# Mutational analysis of a nanobody against an AlpA family transcriptional regulator

The target is an AlpA family transcriptional regulator from Tamilnaduibacter salinus.

Target sequence: MLKETNTSPHDQTETFLRRHEVEKLTGLGRSTIYLWMRQGHFPRPFKIGPRAVAWKRSSIQAWMDQRGGAA

Starting nanobody (numbered sequentially along the chain): EVQLVESGGGLVQPGGSLRLSCAASGRTSGTSAFGWFRQAPGKGRELVASIFVRTDDTYYPDSVEGRFTISRDNAKRMVYLQMNSLRAEDTAVYYCAAIEPLSRAILLLYWGQGTQVTVSS

Structure prediction before any mutation:
Amino acid sequence: MLKETNTSPHDQTETFLRRHEVEKLTGLGRSTIYLWMRQGHFPRPFKIGPRAVAWKRSSIQAWMDQRGGAA
Amino acid sequence: EVQLVESGGGLVQPGGSLRLSCAASGRTSGTSAFGWFRQAPGKGRELVASIFVRTDDTYYPDSVEGRFTISRDNAKRMVYLQMNSLRAEDTAVYYCAAIEPLSRAILLLYWGQGTQVTVSS
């Protein structure tokens, strides 16, 4: 049975971040992001349209949480 | 807020076809694109098709290119995914998504509840 939308802003939503916002949130520069992606040390983005890539906010948050340890 | 309801999932044999439908309701004026994503057991959700609202430009990853087609009926507020030449690896829950830019750098995706597609092999 399909669940009816409970119209809370976040029940059936997810935020994706383009690189500029990822830089802002993480404090990393563009070159560091790409280097660490290549090394397997940073989440990879999703293609979400023609020539459009973005990271799930949850993936960036999880990555930041792992590096900062349990808060 | 956008509400999305998927339908059309089911059991199909390899090589078969299936058409998924997505009914969009609510405030869709902020939606710049619709997409179909899928999530196989134990895996993350991945994009399999998208369509840009203003131009009808489409995008497909290599894994489904040539087999899947996204389309829209704006008058009926419907988004479709035609899936042909289905394979066992296409087995997943398929989600319709509405993509709303909040800024140049932040996108909000609305998801439907999902519809199961099972390709028996």

All structures and changes in binding reported here are predicted, not measured.

## Trial 1: R104S

R104S presumably makes the binder superior to the starting design in predicted binding. In CDR3, both Arg104 and Ser104 only graze target Arg18, so the mutation may relieve repulsion between like charges. Binder Trp111 gains packing on target Phe16 but loses it on Glu14, while binder Leu107 and Leu108 stop packing on Phe16 and Thr13, respectively. This variant becomes the working design.

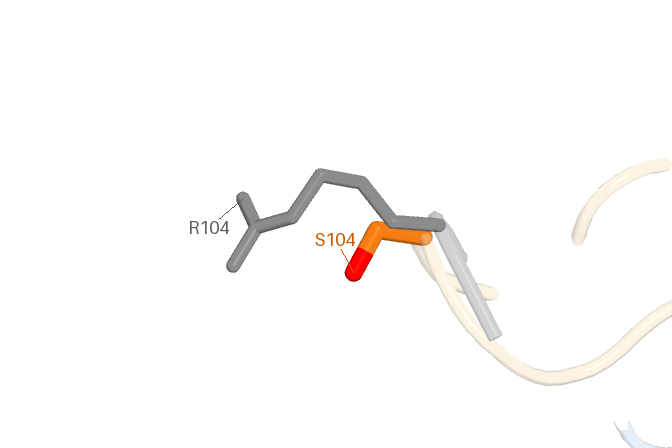
R104S, with the old side chain gray and the new one orange; target residues, blue in the close-ups, are too distant to appear here. Throughout, dashed lines are the polar contacts of just the one model drawn; the discussion ignores those that don't recur across predictions.

## Trial 2: S50G and Y59L

After S50G and Y59L in CDR2, the binder is expected to show a large loss in affinity relative to the working design. Ser50 only brushes target Ile48, whereas Tyr59 hydrogen-bonds to target Lys47 and packs on Gly49 and Pro50. The variant cannot be placed reliably. Losing the tyrosine ring and hydroxyl is a plausible cause, but the mutations are not separated, and both are dropped.

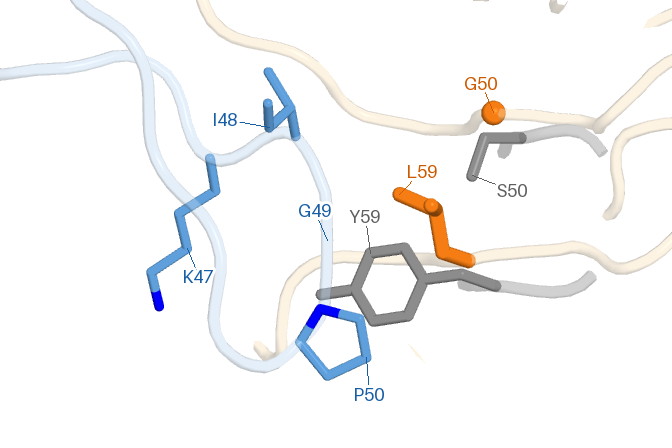
S50G and Y59L near target Lys47, Ile48, Gly49 and Pro50.

## Trial 3: I106L

Per the model, I106L probably lowers affinity for the target. Ile106 in CDR3 packs against target Leu17 and Glu21, while leucine only skims Thr15, Phe16 and Leu17. Binder Trp111 also loses its packing on Phe16. The two side chains are isomers, which suggests that the position of the branch matters. Ile106 stays.

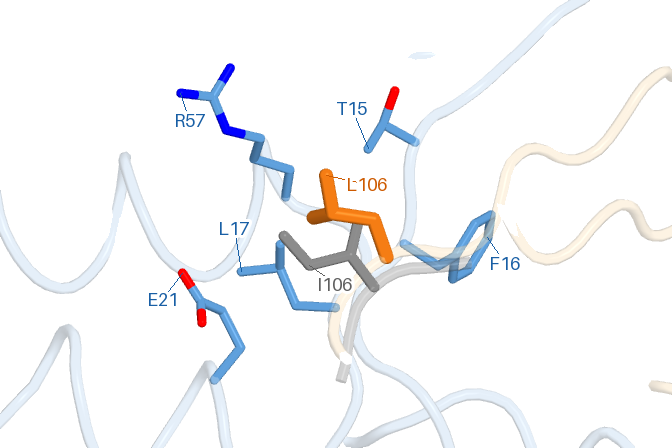
I106L with target Thr15, Phe16, Leu17, Glu21 and Arg57.

## Trial 4: Y59W

For the Y59W variant, the computed result is a loss in binding relative to the working design. Tryptophan packs on target Lys47 and Pro50 but gives up the hydrogen bond to Lys47 and the packing on Gly49. Binder Trp111 loses a hydrogen bond to target Glu14 as well. A larger ring apparently cannot replace tyrosine, which is retained.

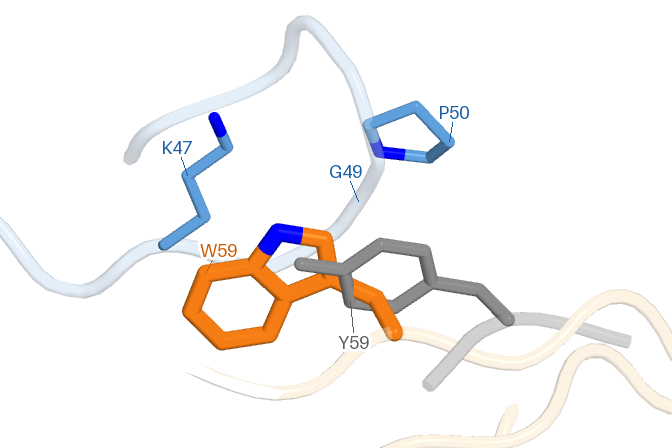
Y59W beside target Lys47, Gly49 and Pro50.

## Trial 5: S50T and A105K

With S50T and A105K installed, the nanobody is predicted to be an inferior binder. Thr50 adds a hydrogen bond to the backbone of target Ile48. In CDR3, Lys105 keeps alanine's backbone hydrogen bond with target Arg18 but packs on His20 instead of Glu21. A positive charge near Arg18 may be unfavorable, although neither mutation is tested alone. Neither is kept.

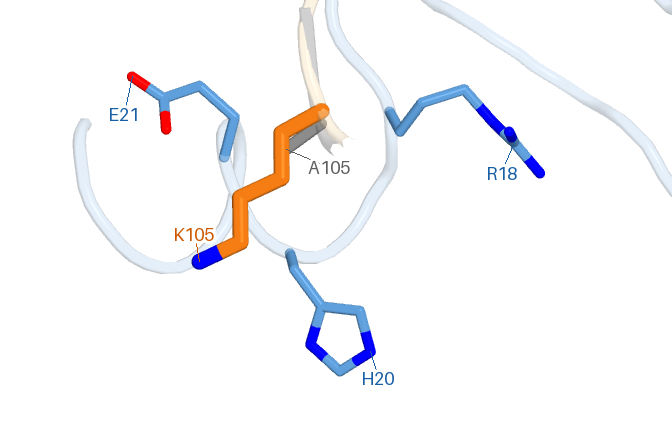
A105K near target Arg18, His20 and Glu21.

## Trial 6: L109P

Introduced into this binder, L109P is a predicted setback for binding. Leu109 in CDR3 makes a backbone hydrogen bond with target Glu14 and packs on Phe16. Proline, which has no amide hydrogen, packs on both but loses the bond, and the binder shifts. Binder Phe37 and Ile99 now meet Phe16, and binder Leu47 moves from Ile48 to Phe46. Binder Tyr59 and Tyr110 lose their packing on Pro50 and Thr13, respectively. The new contacts seem not to compensate, and the proline is discarded.

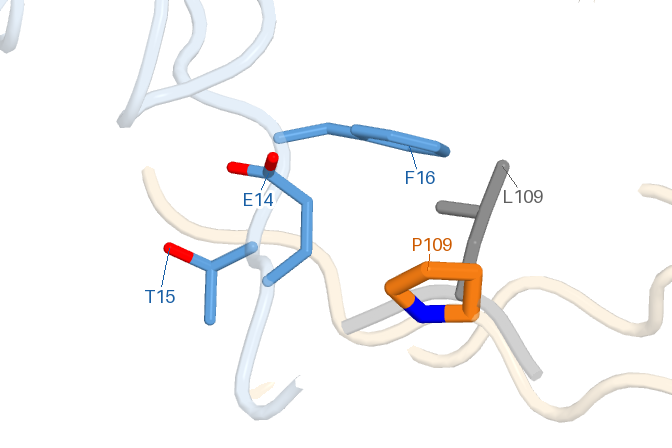
L109P alongside target Glu14, Thr15 and Phe16.

## Trial 7: Y59L and L108R

Y59L with L108R presumably leaves the binder far inferior to the working design in modelled binding. Leu108 in CDR3 lies only loosely against target Thr13, Glu14 and Thr15, and the variant has no dependable placement. Y59L is shared with trial 2, which points to the loss of Tyr59 without proving it. The pair is set aside.

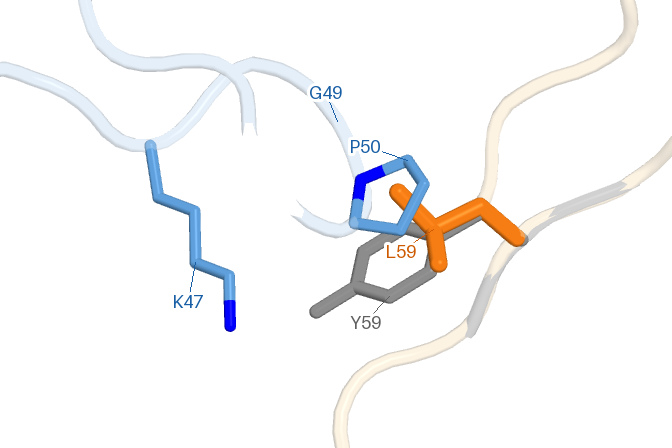
Y59L, overlaid on the earlier design's pose, with target Lys47, Gly49 and Pro50.

## Trial 8: S50R and L108W

After S50R and L108W, the binder is expected to lose much affinity relative to the working design. Both original residues make only marginal contact, and no reliable complex emerges with their replacements. Either bulky side chain could crowd the interface or disturb the binder's loops, but the contacts cannot say which. Both are dropped.

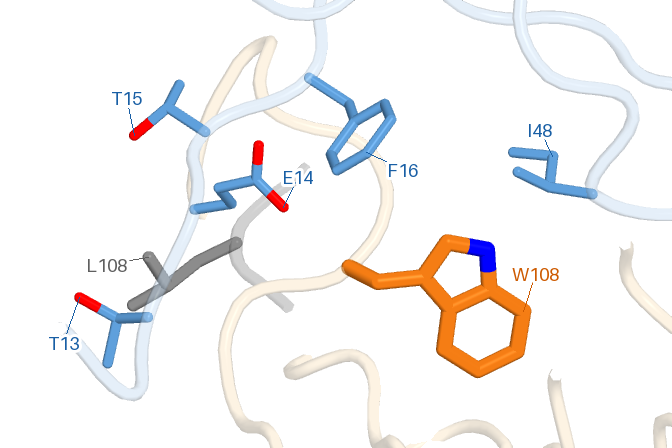
L108W, overlaid on the earlier design's pose, with target Thr13 to Phe16 and Ile48.

## Trial 9: L107N and L108N

Per the model, L107N with L108N probably lowers affinity sharply. Leu107 in CDR3 forms a backbone hydrogen bond with target Phe16, while Leu108 has little contact. The variant's position on the target is uncertain. Asparagine could make the same backbone bond, so the loss of hydrophobic character may be responsible. The working design is unchanged.

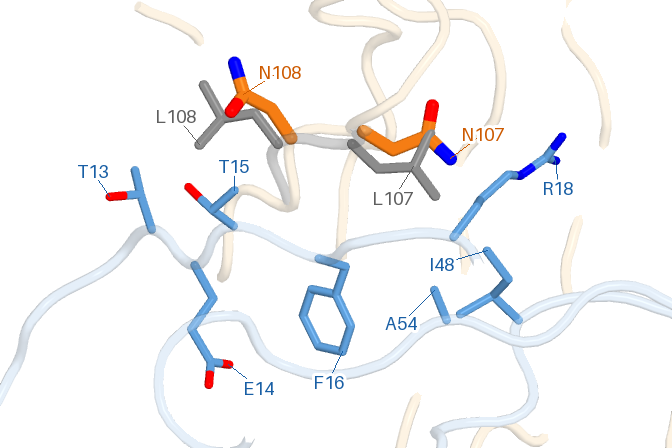
L107N and L108N, overlaid on the earlier design's pose, near target Thr13 to Phe16, Arg18, Ile48 and Ala54.

## Trial 10: S104I and L108V

For the variant carrying S104I and L108V, the computed result is a large loss in binding. Ser104 and Leu108 only graze the target, yet the variant finds no convincing placement. Added β-branching might alter the shape of CDR3, but the contacts offer no explanation. Neither mutation is carried forward.

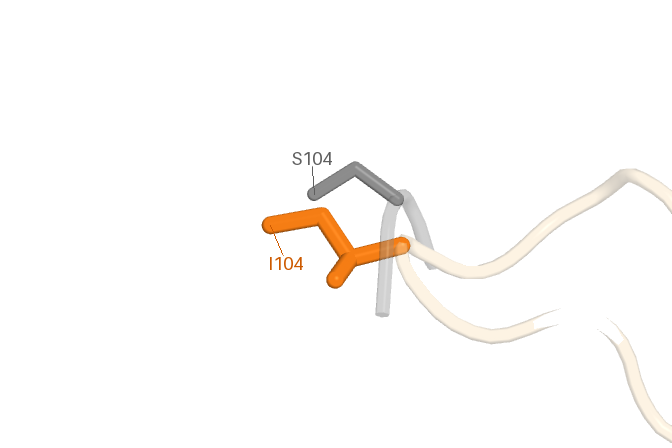
S104I, overlaid on the earlier design's pose, with no target residue close enough to draw.

## Trial 11: F52I and L108R

With F52I and L108R installed, the nanobody is predicted to be a superior binder. Position 52 in CDR2 makes no consistent target contact with either residue. Arg108 packs on target Thr13, which leucine only brushed, and its charge may suit the nearby acidic Glu14, although no salt bridge is seen. Credit cannot be divided, but arginine is evidently tolerated here, which further implicates Y59L in trial 7. Both mutations join the working design.

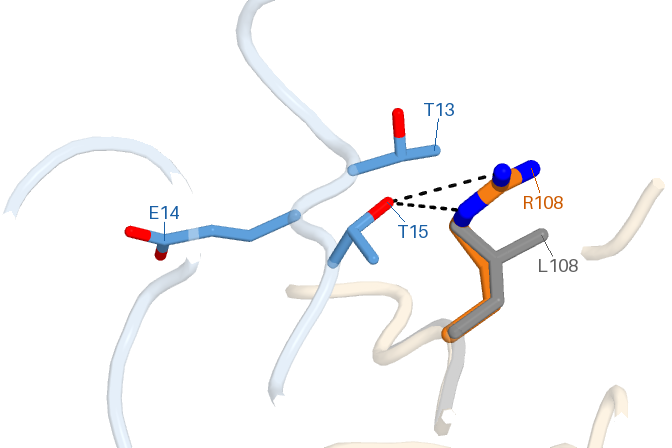
L108R beside target Thr13, Glu14 and Thr15.

## Trial 12: L107N

Introduced alone, L107N is a large predicted setback for binding. Leucine's backbone bond with target Phe16 gives way to a complex that cannot be modelled reliably, so this mutation may suffice to explain trial 9. A polar amide probably fits poorly near target Phe16, Ile48 and Ala54. Leu107 stays.

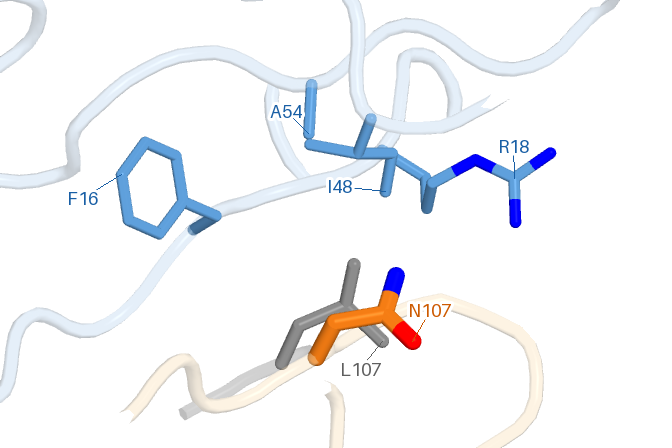
L107N among target Phe16, Arg18, Ile48 and Ala54.

## Trial 13: L109F

L109F presumably makes the binder superior to the working design in predicted binding. Phenylalanine preserves the backbone bond with target Glu14 and the packing on Phe16, and it also reaches Ile48. The larger ring appears to fill this hydrophobic patch more completely. The mutation is carried forward.

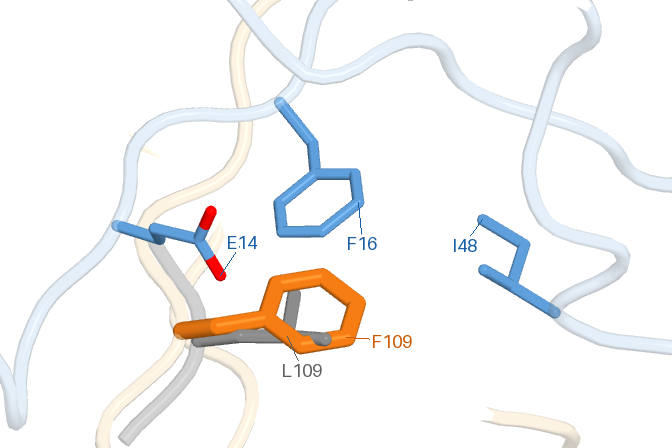
L109F with target Glu14, Phe16 and Ile48.

## Trial 14: R108G

After R108G, the binder is expected to show a loss in affinity. Glycine gives up arginine's packing on target Thr13 and only grazes Glu14. Binder Phe37 and Leu107 gain packing on target Phe46 and Arg18, respectively, but this apparently does not offset the missing side chain or the added flexibility. Arg108 is retained.

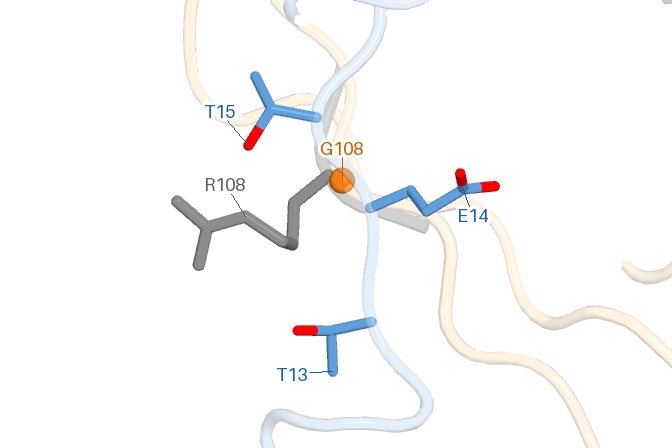
R108G near target Thr13, Glu14 and Thr15.

## Trial 15: F109I

Per the model, F109I probably lowers affinity for the target. Isoleucine keeps the backbone bond with target Glu14 and the packing on Phe16 but no longer reaches Ile48. Although binder Leu47 and Tyr59 gain packing on target Lys47, the result supports a role for the ring's reach. Phe109 stays.

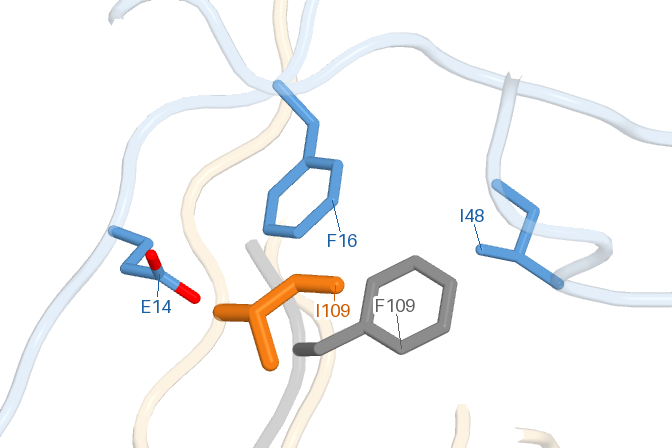
F109I with target Glu14, Phe16 and Ile48.

## Trial 16: R108L and F109I

For the variant carrying R108L and F109I, the computed result is a loss in binding. Leu108 packs on target Thr13 as arginine does, and binder Leu107 gains packing on Arg18, but Ile109 again falls short of Ile48. Because F109I is already unfavorable alone, the effect of R108L is unclear. Neither is kept.

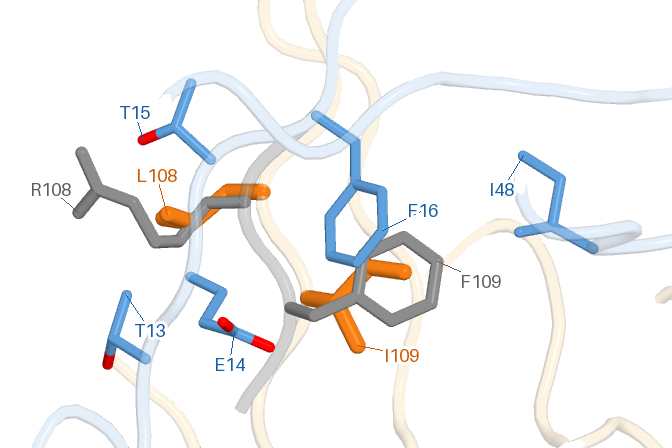
R108L and F109I near target Thr13 to Phe16 and Ile48.

## Trial 17: R108H

With R108H installed, the nanobody is predicted to be an inferior binder. Histidine stops packing on target Thr13 and instead hydrogen-bonds to and packs on Thr15, while binder Phe37 gains packing on target Phe46. These additions may be worth less than arginine's length or charge. Arg108 remains.

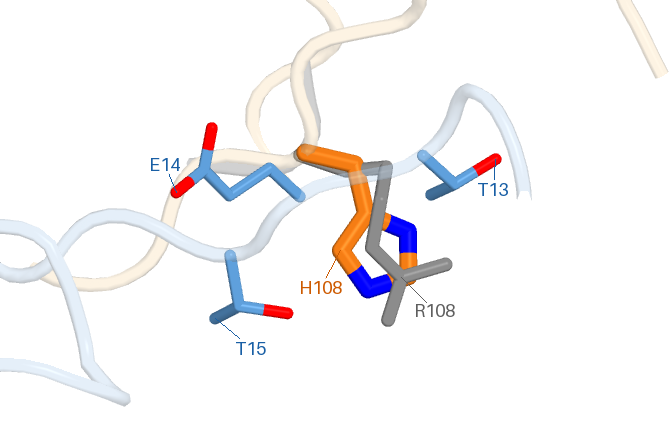
R108H beside target Thr13, Glu14 and Thr15.

## Trial 18: F109Y

Introduced into this binder, F109Y is a large predicted setback for binding. Tyrosine keeps the backbone bond with target Glu14 and the packing on Phe16 and Ile48, so the contacts do not explain the loss. One possibility is that its hydroxyl is buried without a partner. Phe109 is retained.

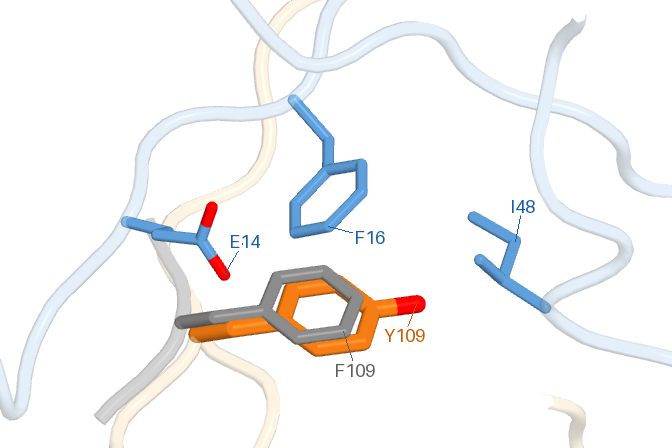
F109Y with target Glu14, Phe16 and Ile48.

## Trial 19: R108K and F109S

R108K with F109S presumably leaves the binder far inferior to the working design in modelled binding. No trustworthy placement is found. Lysine conserves the charge at position 108, whereas serine removes the ring that packs on target Phe16 and Ile48. F109S is thus the likelier cause, though it is not isolated. Both are dropped.

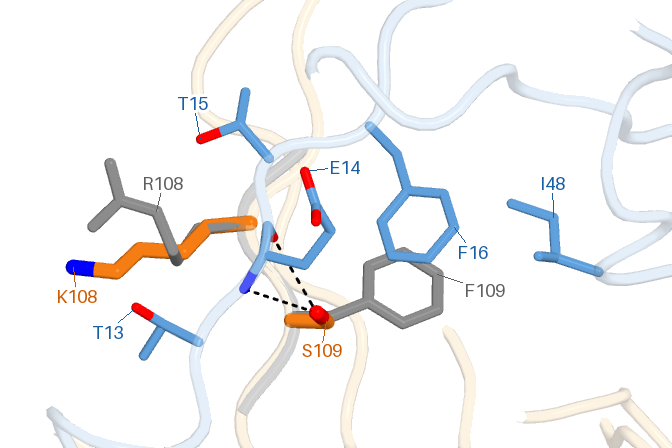
R108K and F109S, overlaid on the earlier design's pose, near target Thr13 to Phe16 and Ile48.

## Final design and what the predictions favor

The best design is that of trial 13, carrying F52I, R104S, L108R and L109F. It is predicted to bind far better than the starting nanobody, with moderate confidence in the modelled interface.

Final sequence: EVQLVESGGGLVQPGGSLRLSCAASGRTSGTSAFGWFRQAPGKGRELVASIIVRTDDTYYPDSVEGRFTISRDNAKRMVYLQMNSLRAEDTAVYYCAAIEPLSSAILRFYWGQGTQVTVSS

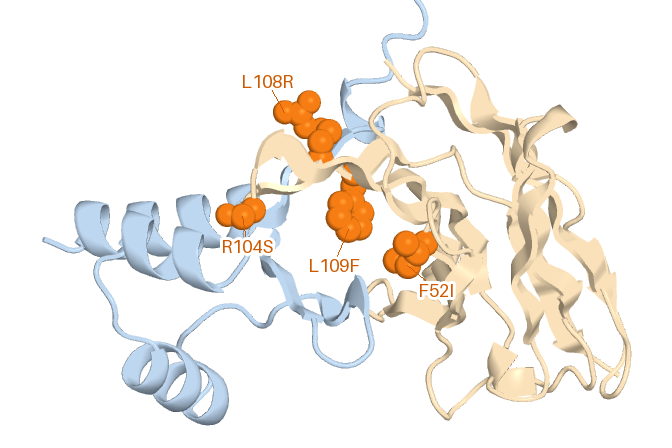
The final complex, with the target pale blue, the binder pale orange and side chains that differ from the start as orange spheres.

The predictions favor a binder that pairs like a strand with the target, with backbone hydrogen bonds from binder Ala105, Leu107, Phe109 and Trp111 to target Arg18, Phe16, Glu14 and Gln12, respectively. Along this stretch, they favor isoleucine at 106 against target Leu17 and Glu21, a hydrophobic leucine at 107, and phenylalanine at 109 spanning target Phe16 and Ile48. Arginine at 108, against target Thr13, is preferred to glycine or histidine, and serine is preferred to arginine at 104. The contribution of Ile52 is unresolved.

Outside CDR3, tyrosine is favored at binder position 59, where it hydrogen-bonds to target Lys47 and packs on Gly49 and Pro50. The framework, which is not varied, also takes part: Trp111 packs on target Gln12, Glu14, Phe16 and Phe46 and hydrogen-bonds to Glu14, while Arg45 and Leu47 pack on target Phe46 and Ile48, respectively.

The predictions argue against proline, smaller side chains or an added hydroxyl at 109, asparagine at 107, leucine at 106, and replacement of Tyr59. Less certainly, they disfavor positive charge at 104 or 105, near target Arg18.